User: A leucine on a helix near the end of the target, a phosphohydrolase from Rhizobiaceae, lies beneath both loop and framework side chains of a nanobody.

The target sequence is: MTIALPRLCADSVLTVWNGGSVIDMAQPDAAVVCFHEIANTLSKISRFNGRNDGPALSVAQHCTMGAQAIINERHGTLPARLFLLHDAHEWILGDLITPAAQLFAKRAGSPQLLDAIAQCKAGWDEAIYQAANLPVPALWTNQQRKLVKDMDGRMLVAEAVALFGPGAAGKFPRWNRPKTTGEIKPWKAERAEKEFKKLAYRLIGEDLILEQASLSALARQLR

The starting nanobody is: QVQLVESGGGLVQAGGSLRLSCAASGSISRFKTMGWYRQAPGKQRELVAAITKRRTILYADSVKGRFTISRDNAKNTVYLQMNSLKPGDTAVYYCNLMNVNEDGTINYWGQGTQVTVSS

The two are predicted to dock like this:
Amino acid sequence: MTIALPRLCADSVLTVWNGGSVIDMAQPDAAVVCFHEIANTLSKISRFNGRNDGPALSVAQHCTMGAQAIINERHGTLPARLFLLHDAHEWILGDLITPAAQLFAKRAGSPQLLDAIAQCKAGWDEAIYQAANLPVPALWTNQQRKLVKDMDGRMLVAEAVALFGPGAAGKFPRWNRPKTTGEIKPWKAERAEKEFKKLAYRLIGEDLILEQASLSALARQLR
Amino acid sequence: QVQLVESGGGLVQAGGSLRLSCAASGSISRFKTMGWYRQAPGKQRELVAAITKRRTILYADSVKGRFTISRDNAKNTVYLQMNSLKPGDTAVYYCNLMNVNEDGTINYWGQGTQVTVSS
Repeated sequence: MTIALPRLCADSVLTVWNGGSVIDMAQPDAAVVCFHEIANTLSKISRFNGRNDGPALSVAQHCTMGAQAIINERHGTLPARLFLLHDAHEWILGDLITPAAQLFAKRAGSPQLLDAIAQCKAGWDEAIYQAANLPVPALWTNQQRKLVKDMDGRMLVAEAVALFGPGAAGKFPRWNRPKTTGEIKPWKAERAEKEFKKLAYRLIGEDLILEQASLSALARQLR
Repeated sequence: QVQLVESGGGLVQAGGSLRLSCAASGSISRFKTMGWYRQAPGKQRELVAAITKRRTILYADSVKGRFTISRDNAKNTVYLQMNSLKPGDTAVYYCNLMNVNEDGTINYWGQGTQVTVSS
């Protein structure tokens, strides 16, 4: 199924891509989505803007441990698949923490900036979920949205406690600890990448992941 | 051992249409994409279109809206419907099977079929 995705803006917004190519961030495209690259890139993006004193906790570890917690809590594989990829758009857009986005919007006098950020994320989410053969976020049920959002919030609190101490939970008095596999201790980037890939192979499928790796390599030839 | 049987090339007037076919057989399960490249005289071989088994599709910008790639998974056959042909589409068209793994890129090429678009 090939659905042309709308541009995010009229002008190209080019960024450097793996192998020395360029990619247009303004044009979401399922054909450029490579889950190996997502695993690699997310393993090097830090949670909490890297503010903890110790080793960085990666977005890849966050996605992996949260998706596994959904499985451990017996919510089924579909919500776990949706959660695994919910931050995958950061592989192309990077991570912009919410307080920074709010500051930029306030400084510009433009609350519409927050909507624009959300629209750009939604555009790349559509490409990613199409490439994964999963429902795009616009088609999620309310229960699926709630499960992903609740687990994301619960993982955030658990990560904050692990990285900053138990006092971090004081701002979230009614959170339920997610049933993660193992303690939340920062993995090295290599391990985070490997664990994300391993879970993606199990939840999304090896054939599909290898198809996308091959197709995206061809897409880079055109750039 | 892989066999590719290409067909559908020929001579056509500008504005006309052609449909290319490529049937793949043999040890083809490792390949993840099927597609078409073309090479015009004096130019480098270029990707035209590719398609996965799940039918995720990629086109070169020069052919978008005019060419349609499709595949029949039961027959392991890829098709390229070429409409609104221009003299600039004149080239040898090659069927291609490809995959990328940790060891690199693996390609298998058809022998090519000539497409000539006259003005």

How do they meet?

Expert: That leucine is target Leu218, on a helix that also presents Glu211, Ser214, Leu215 and Leu222. The nanobody covers it with its CDR loops and framework residue Leu47. Numbering is sequential along each chain, not an antibody scheme. All structures and binding outcomes here are computed, not measured.

User: The first trial is T56K+L58F, in CDR2. Both original residues touch target Ala31 and Leu215, and Leu58 also reaches Leu218 and Ala219. What is this likely to do to binding?

Expert: Likely diminish it greatly. The pose shifts, leaving Lys56 on target Leu215 and Phe58 on Leu222. The larger side chains may fit poorly, though their effects can't be separated.

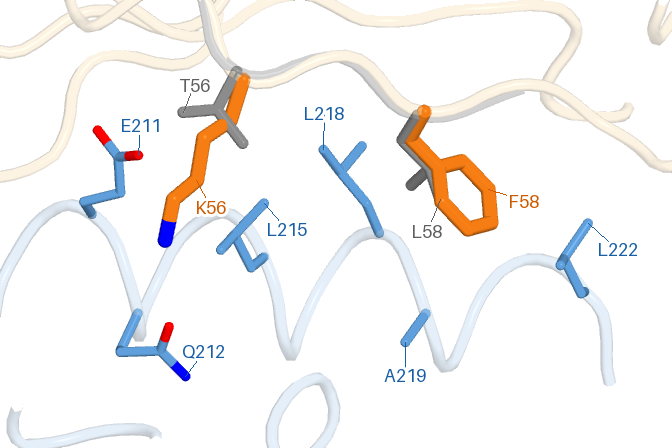
T56K+L58F near target Leu215, Leu218 and Leu222, with the old binder laid onto the new pose, old side chains gray, new ones orange and target residues blue. These views use one predicted model apiece and draw its polar contacts as dashes; some don't hold up in repeat predictions, and the text doesn't count them.

User: Binder Thr52 rests on target Glu211 and Leu215, while Arg54 touches Leu208 and forms a salt bridge with Glu211. Which way does T52R+R54K push binding?

Expert: Sharply downward, in the prediction. No reliable pose emerges, so the contacts offer no explanation.

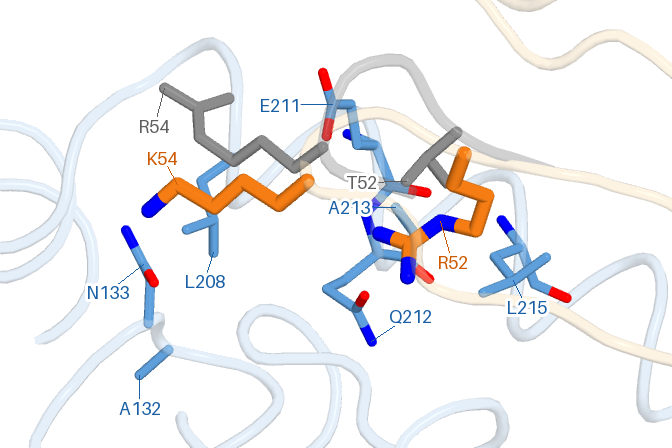
T52R+R54K laid onto the earlier pose, near target Leu208, Glu211 and Leu215.

User: Binder Ile57 only grazes target Thr2 and Ala31. Is I57T an improvement or a regression?

Expert: Neither; it is predicted to perform on par. Thr57 makes no lasting contact, suggesting a peripheral position. The starting design stays.

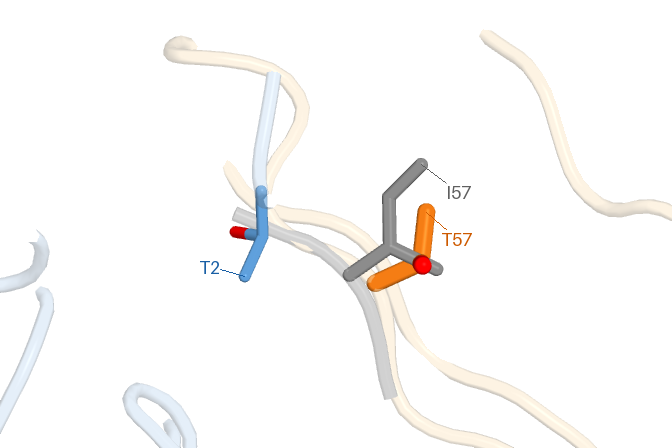
I57T beside target Thr2.

User: Binder Arg54 has its bridge to target Glu211, and Glu102 in CDR3 brushes Lys197. With R54S+E102F, should we expect improvement?

Expert: Yes, improvement is expected, and this becomes the best design so far. Ser54 hydrogen-bonds to Glu211. Phe102 lies against target Lys194, Lys197, Lys198 and Tyr201, with a backbone hydrogen bond to Lys197. The pose shifts, and binder Arg30 and Phe31 replace Lys32 at target Asp207 and Leu210. Lysine's hydrocarbon stem and tyrosine's ring plausibly suit a phenyl group, but neither edit is tested alone.

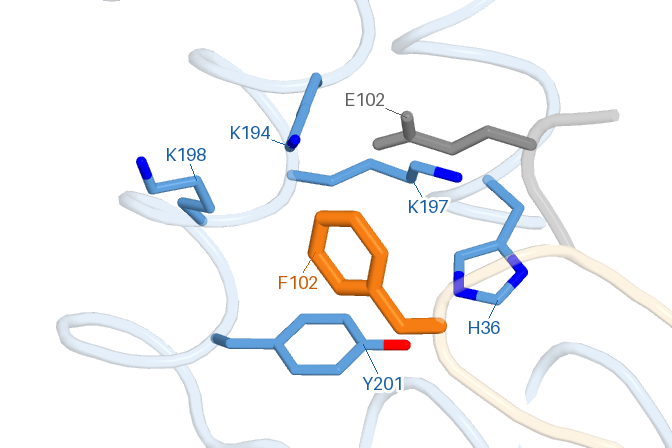
E102F near target Lys194, Lys197, Lys198 and Tyr201, with the old binder laid onto the new pose.

User: Binder Arg30 in CDR1 now forms salt bridges with target Glu206 and Asp207. Is R30K enhancing, neutral or detrimental?

Expert: Neutral, as modelled. Lys30 holds no steady contact, so those bridges seem dispensable. The edit is left out.

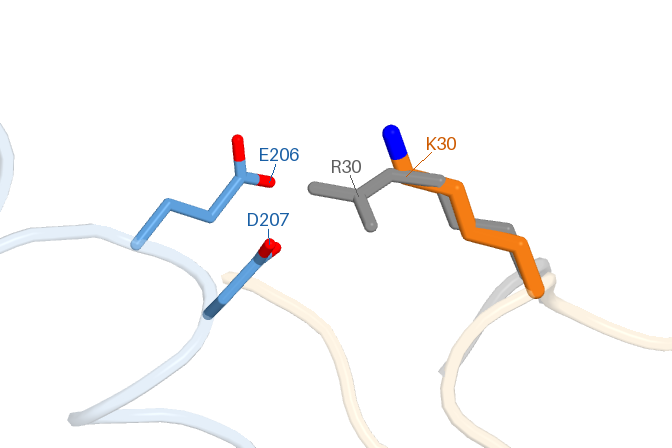
R30K near target Glu206 and Asp207.

User: Binder Ser54 hydrogen-bonds to target Glu211, and Asp103 skims Lys197. What is S54Y+D103G likely to do?

Expert: Likely nothing, so neither edit is kept. Tyr54 rests on target Asp207 and Glu211 and hydrogen-bonds to Asp207, while binder Arg30 loses its bridge there. Gly103 remains marginal. One polar contact may simply replace another.

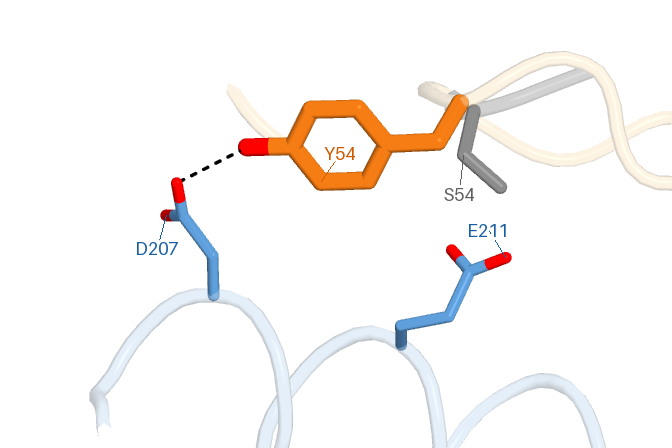
S54Y near target Asp207 and Glu211.

User: Binder Thr52 now touches and hydrogen-bonds to target Glu211. In which direction does T52Y move binding?

Expert: Downward, by prediction. Tyr52 reaches target Leu215 but leaves Glu211, and binder Ser54 loses its hydrogen bond too. The ring may be too bulky to sit here without disturbing the loop.

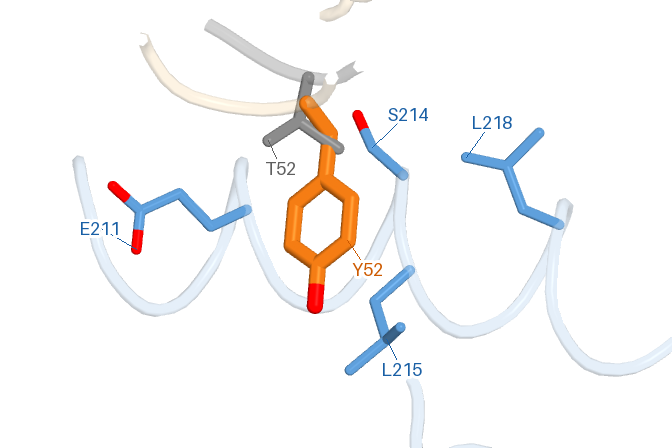
T52Y near target Glu211, Ser214, Leu215 and Leu218.

User: Binder Ser54 bonds to target Glu211, and Phe102 covers the lysines and Tyr201. How does S54D+F102I compare with the best design so far?

Expert: It is a predicted regression. Asp54 puts a negative charge beside Glu211. Ile102 keeps the backbone bond and touches Tyr201, but no longer packs against the lysines. Repulsion, lost packing or both could be responsible.

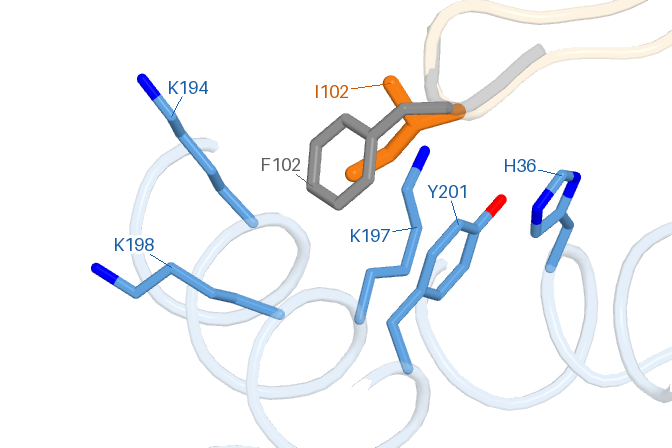
F102I near target Lys194, Lys197, Lys198 and Tyr201.

User: Binder Thr33 hydrogen-bonds to target Ser214, and Thr56 leans on Leu215. Should T33I+T56P improve the binder?

Expert: No, expect a steep decline. Ile33 touches target Ser214 and Leu218 but has no hydroxyl to bond with, and Pro56 loses steady contact. Proline might also distort CDR2; the pair leaves the cause open.

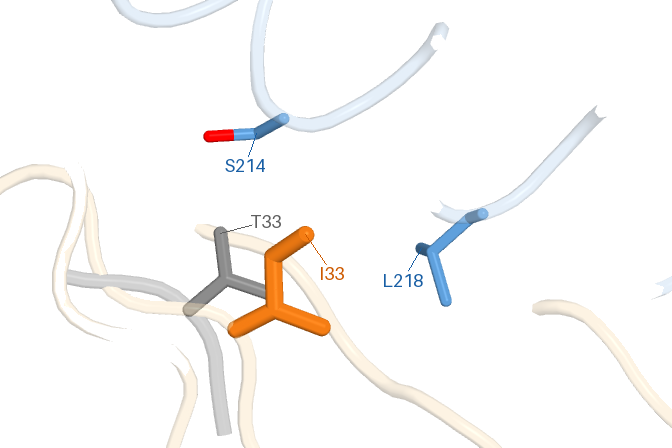
T33I near target Ser214 and Leu218.

User: Binder Thr56 sits against target Leu215. How would you classify T56L?

Expert: Strongly detrimental, in the prediction. Leu56 touches target Thr2 as well as Leu215, but binder Arg30 and Phe31 let go of Asp207, Phe31 leaves Leu210, and Lys32 returns to Asp207. The larger side chain may unsettle this design's seating.

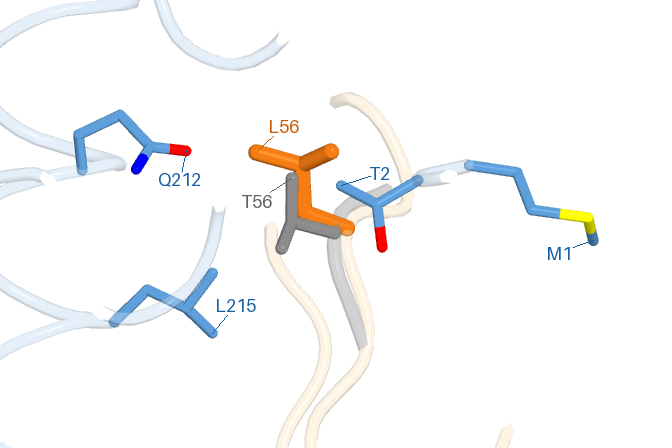
T56L near target Thr2 and Leu215, with the old binder laid onto the new pose.

User: What is S54H+F102W likely to do, given binder Ser54's bond to target Glu211 and Phe102's place among the lysines and Tyr201?

Expert: Likely weaken binding. His54 keeps the bond and adds target Asn133 and Leu208, but the pose shifts and Trp102 finds no stable contact. The indole may be too large, though His54 could also drive the shift.

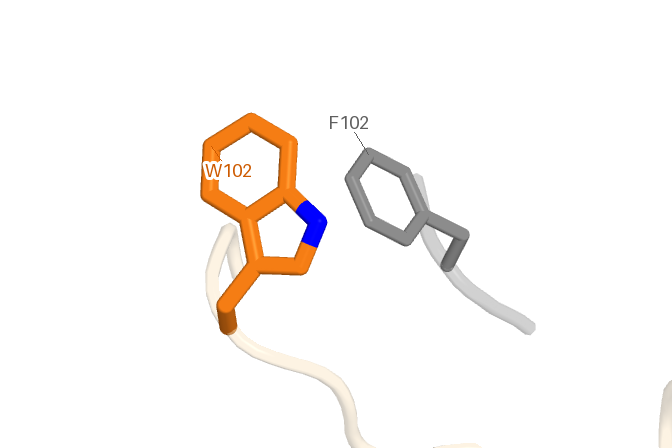
F102W, with the old binder laid onto the new pose and no target residue close enough to draw.

User: Binder Thr56 still contacts target Leu215. Where does T56F push binding?

Expert: Far downward, as computed. Phe56 reaches target Gln130 and Ala131 besides Leu215, the pose shifts, and binder Arg30 and Phe31 again lose their hold. Added bulk seems to gain local contact at the expense of the overall fit.

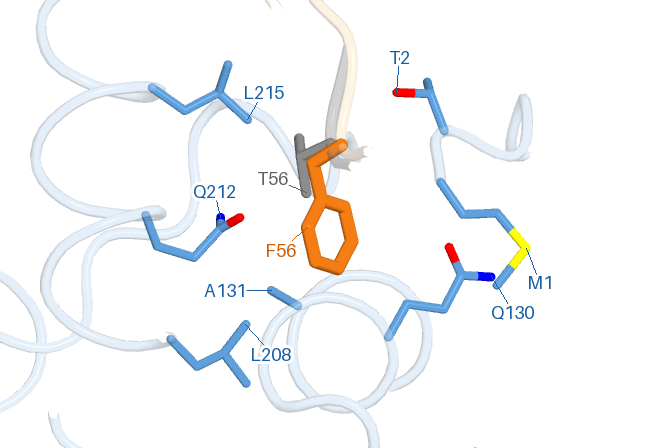
T56F near target Gln130, Ala131 and Leu215, with the old binder laid onto the new pose.

User: Binder Thr105 in CDR3 hardly touches target Ala213. Is T105R a step forward or back?

Expert: Neither, by prediction, and it isn't carried on. Arg105 hydrogen-bonds to the backbone of target Ala213 and touches Ala217. Such edge contacts may only repay the cost of pinning a flexible side chain.

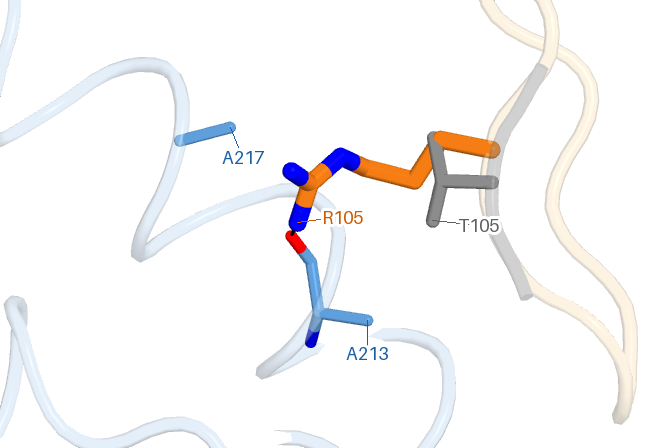
T105R near target Ala213 and Ala217.

User: Binder Thr52 has its hydrogen bond to target Glu211. Should we expect T52L to help?

Expert: Yes, a gain is expected, making this the best design so far. Leu52 gives up that bond but nestles against target Glu211, Ser214, Leu215 and Leu218. A medium-sized nonpolar side chain probably fills this spot better than small threonine, bulky tyrosine or charged arginine.

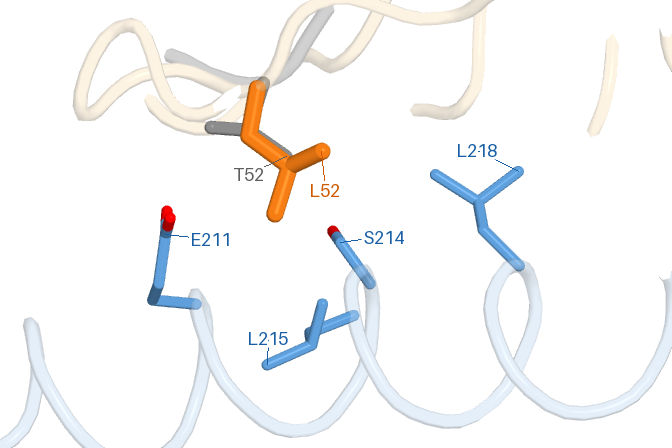
T52L near target Glu211, Ser214, Leu215 and Leu218.

User: Binder Val100 rests on target Leu210. Is V100A enhancing, neutral or detrimental?

Expert: Predicted neutral, so valine stays. Ala100 still reaches Leu210. Binder Thr33 loses its bond to target Ser214, suggesting that bond isn't essential here.

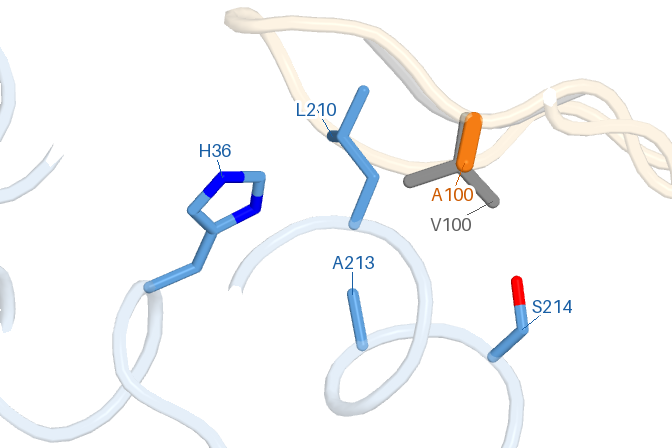
V100A near target Leu210, Ala213 and Ser214.

User: With Leu52 in place, binder Thr56 only brushes target Glu211. What is T56L likely to do now?

Expert: Likely nothing, and threonine is retained. Leu56 touches target Leu215 without the earlier CDR1 rearrangement. Leu52 may steady the binder or change the room available, so the same edit fares differently.

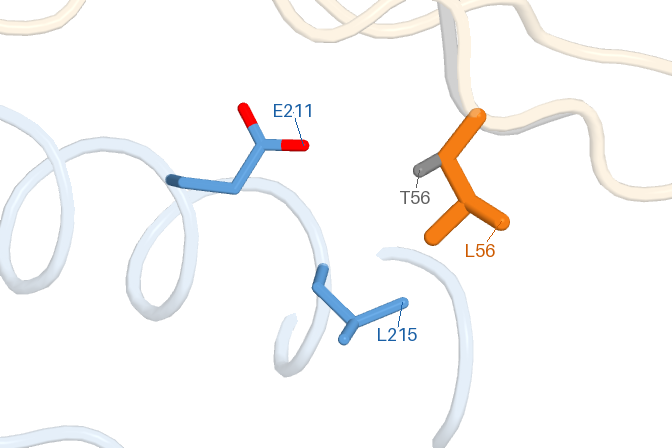
T56L near target Glu211 and Leu215.

User: Binder Leu58 lies across target Leu215, Leu218 and Leu222. Which way does L58G move binding?

Expert: Steeply downward, as modelled. Gly58 scarcely reaches Leu218 and Leu222, and binder Leu47 and Met98 also lose Leu218. Leu58 appears to hold a hydrophobic cluster together.

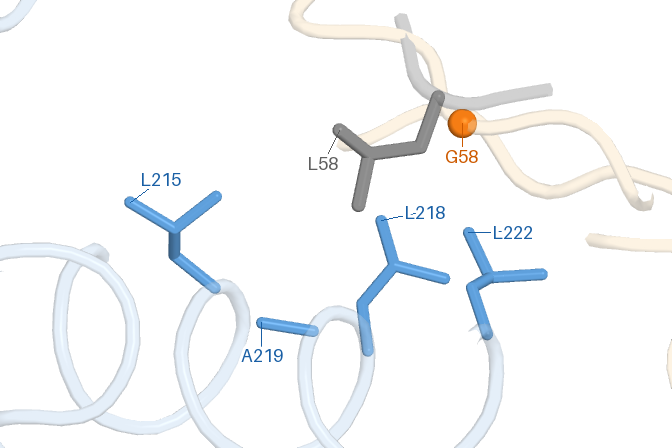
L58G near target Leu215, Leu218 and Leu222.

User: Which design comes out best, and what does this target want?

Expert: The best carries T52L+R54S+E102F. It is predicted to bind better than the start, with a confidently modelled interface.

Its sequence is: QVQLVESGGGLVQAGGSLRLSCAASGSISRFKTMGWYRQAPGKQRELVAAILKSRTILYADSVKGRFTISRDNAKNTVYLQMNSLKPGDTAVYYCNLMNVNFDGTINYWGQGTQVTVSS

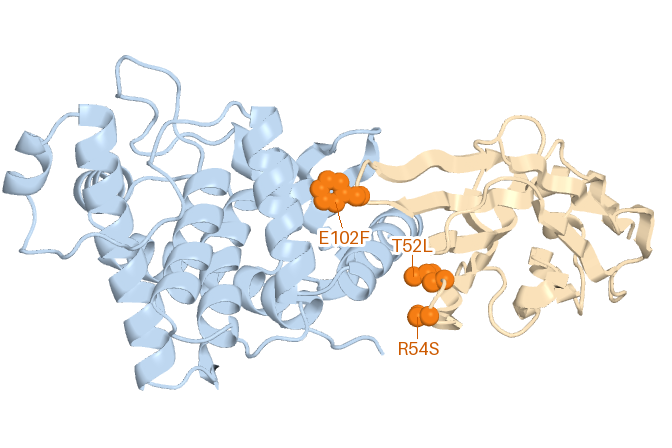
The final complex, with the target pale blue, the binder pale orange and side chains that differ from the start as orange spheres.

The predictions favor nonpolar cover over target Leu215, Leu218 and Leu222, led by binder Leu52 and Leu58 and supported by Leu47, Ala50 and Met98. They also favor phenylalanine at binder position 102, against the target's lysine stems and Tyr201, and an uncharged hydrogen-bonding residue at 54, near Glu211, though those two preferences rest on paired edits. Binder positions 30, 57, 100 and 105 tolerate the changes tried.

They disfavor stripping the side chain from binder position 58, placing tyrosine at 52 and, more tentatively, putting an acid beside target Glu211. Binder position 56 is safest left as threonine, since larger residues bring no predicted gain and are costly unless, as seen for leucine, Leu52 is present.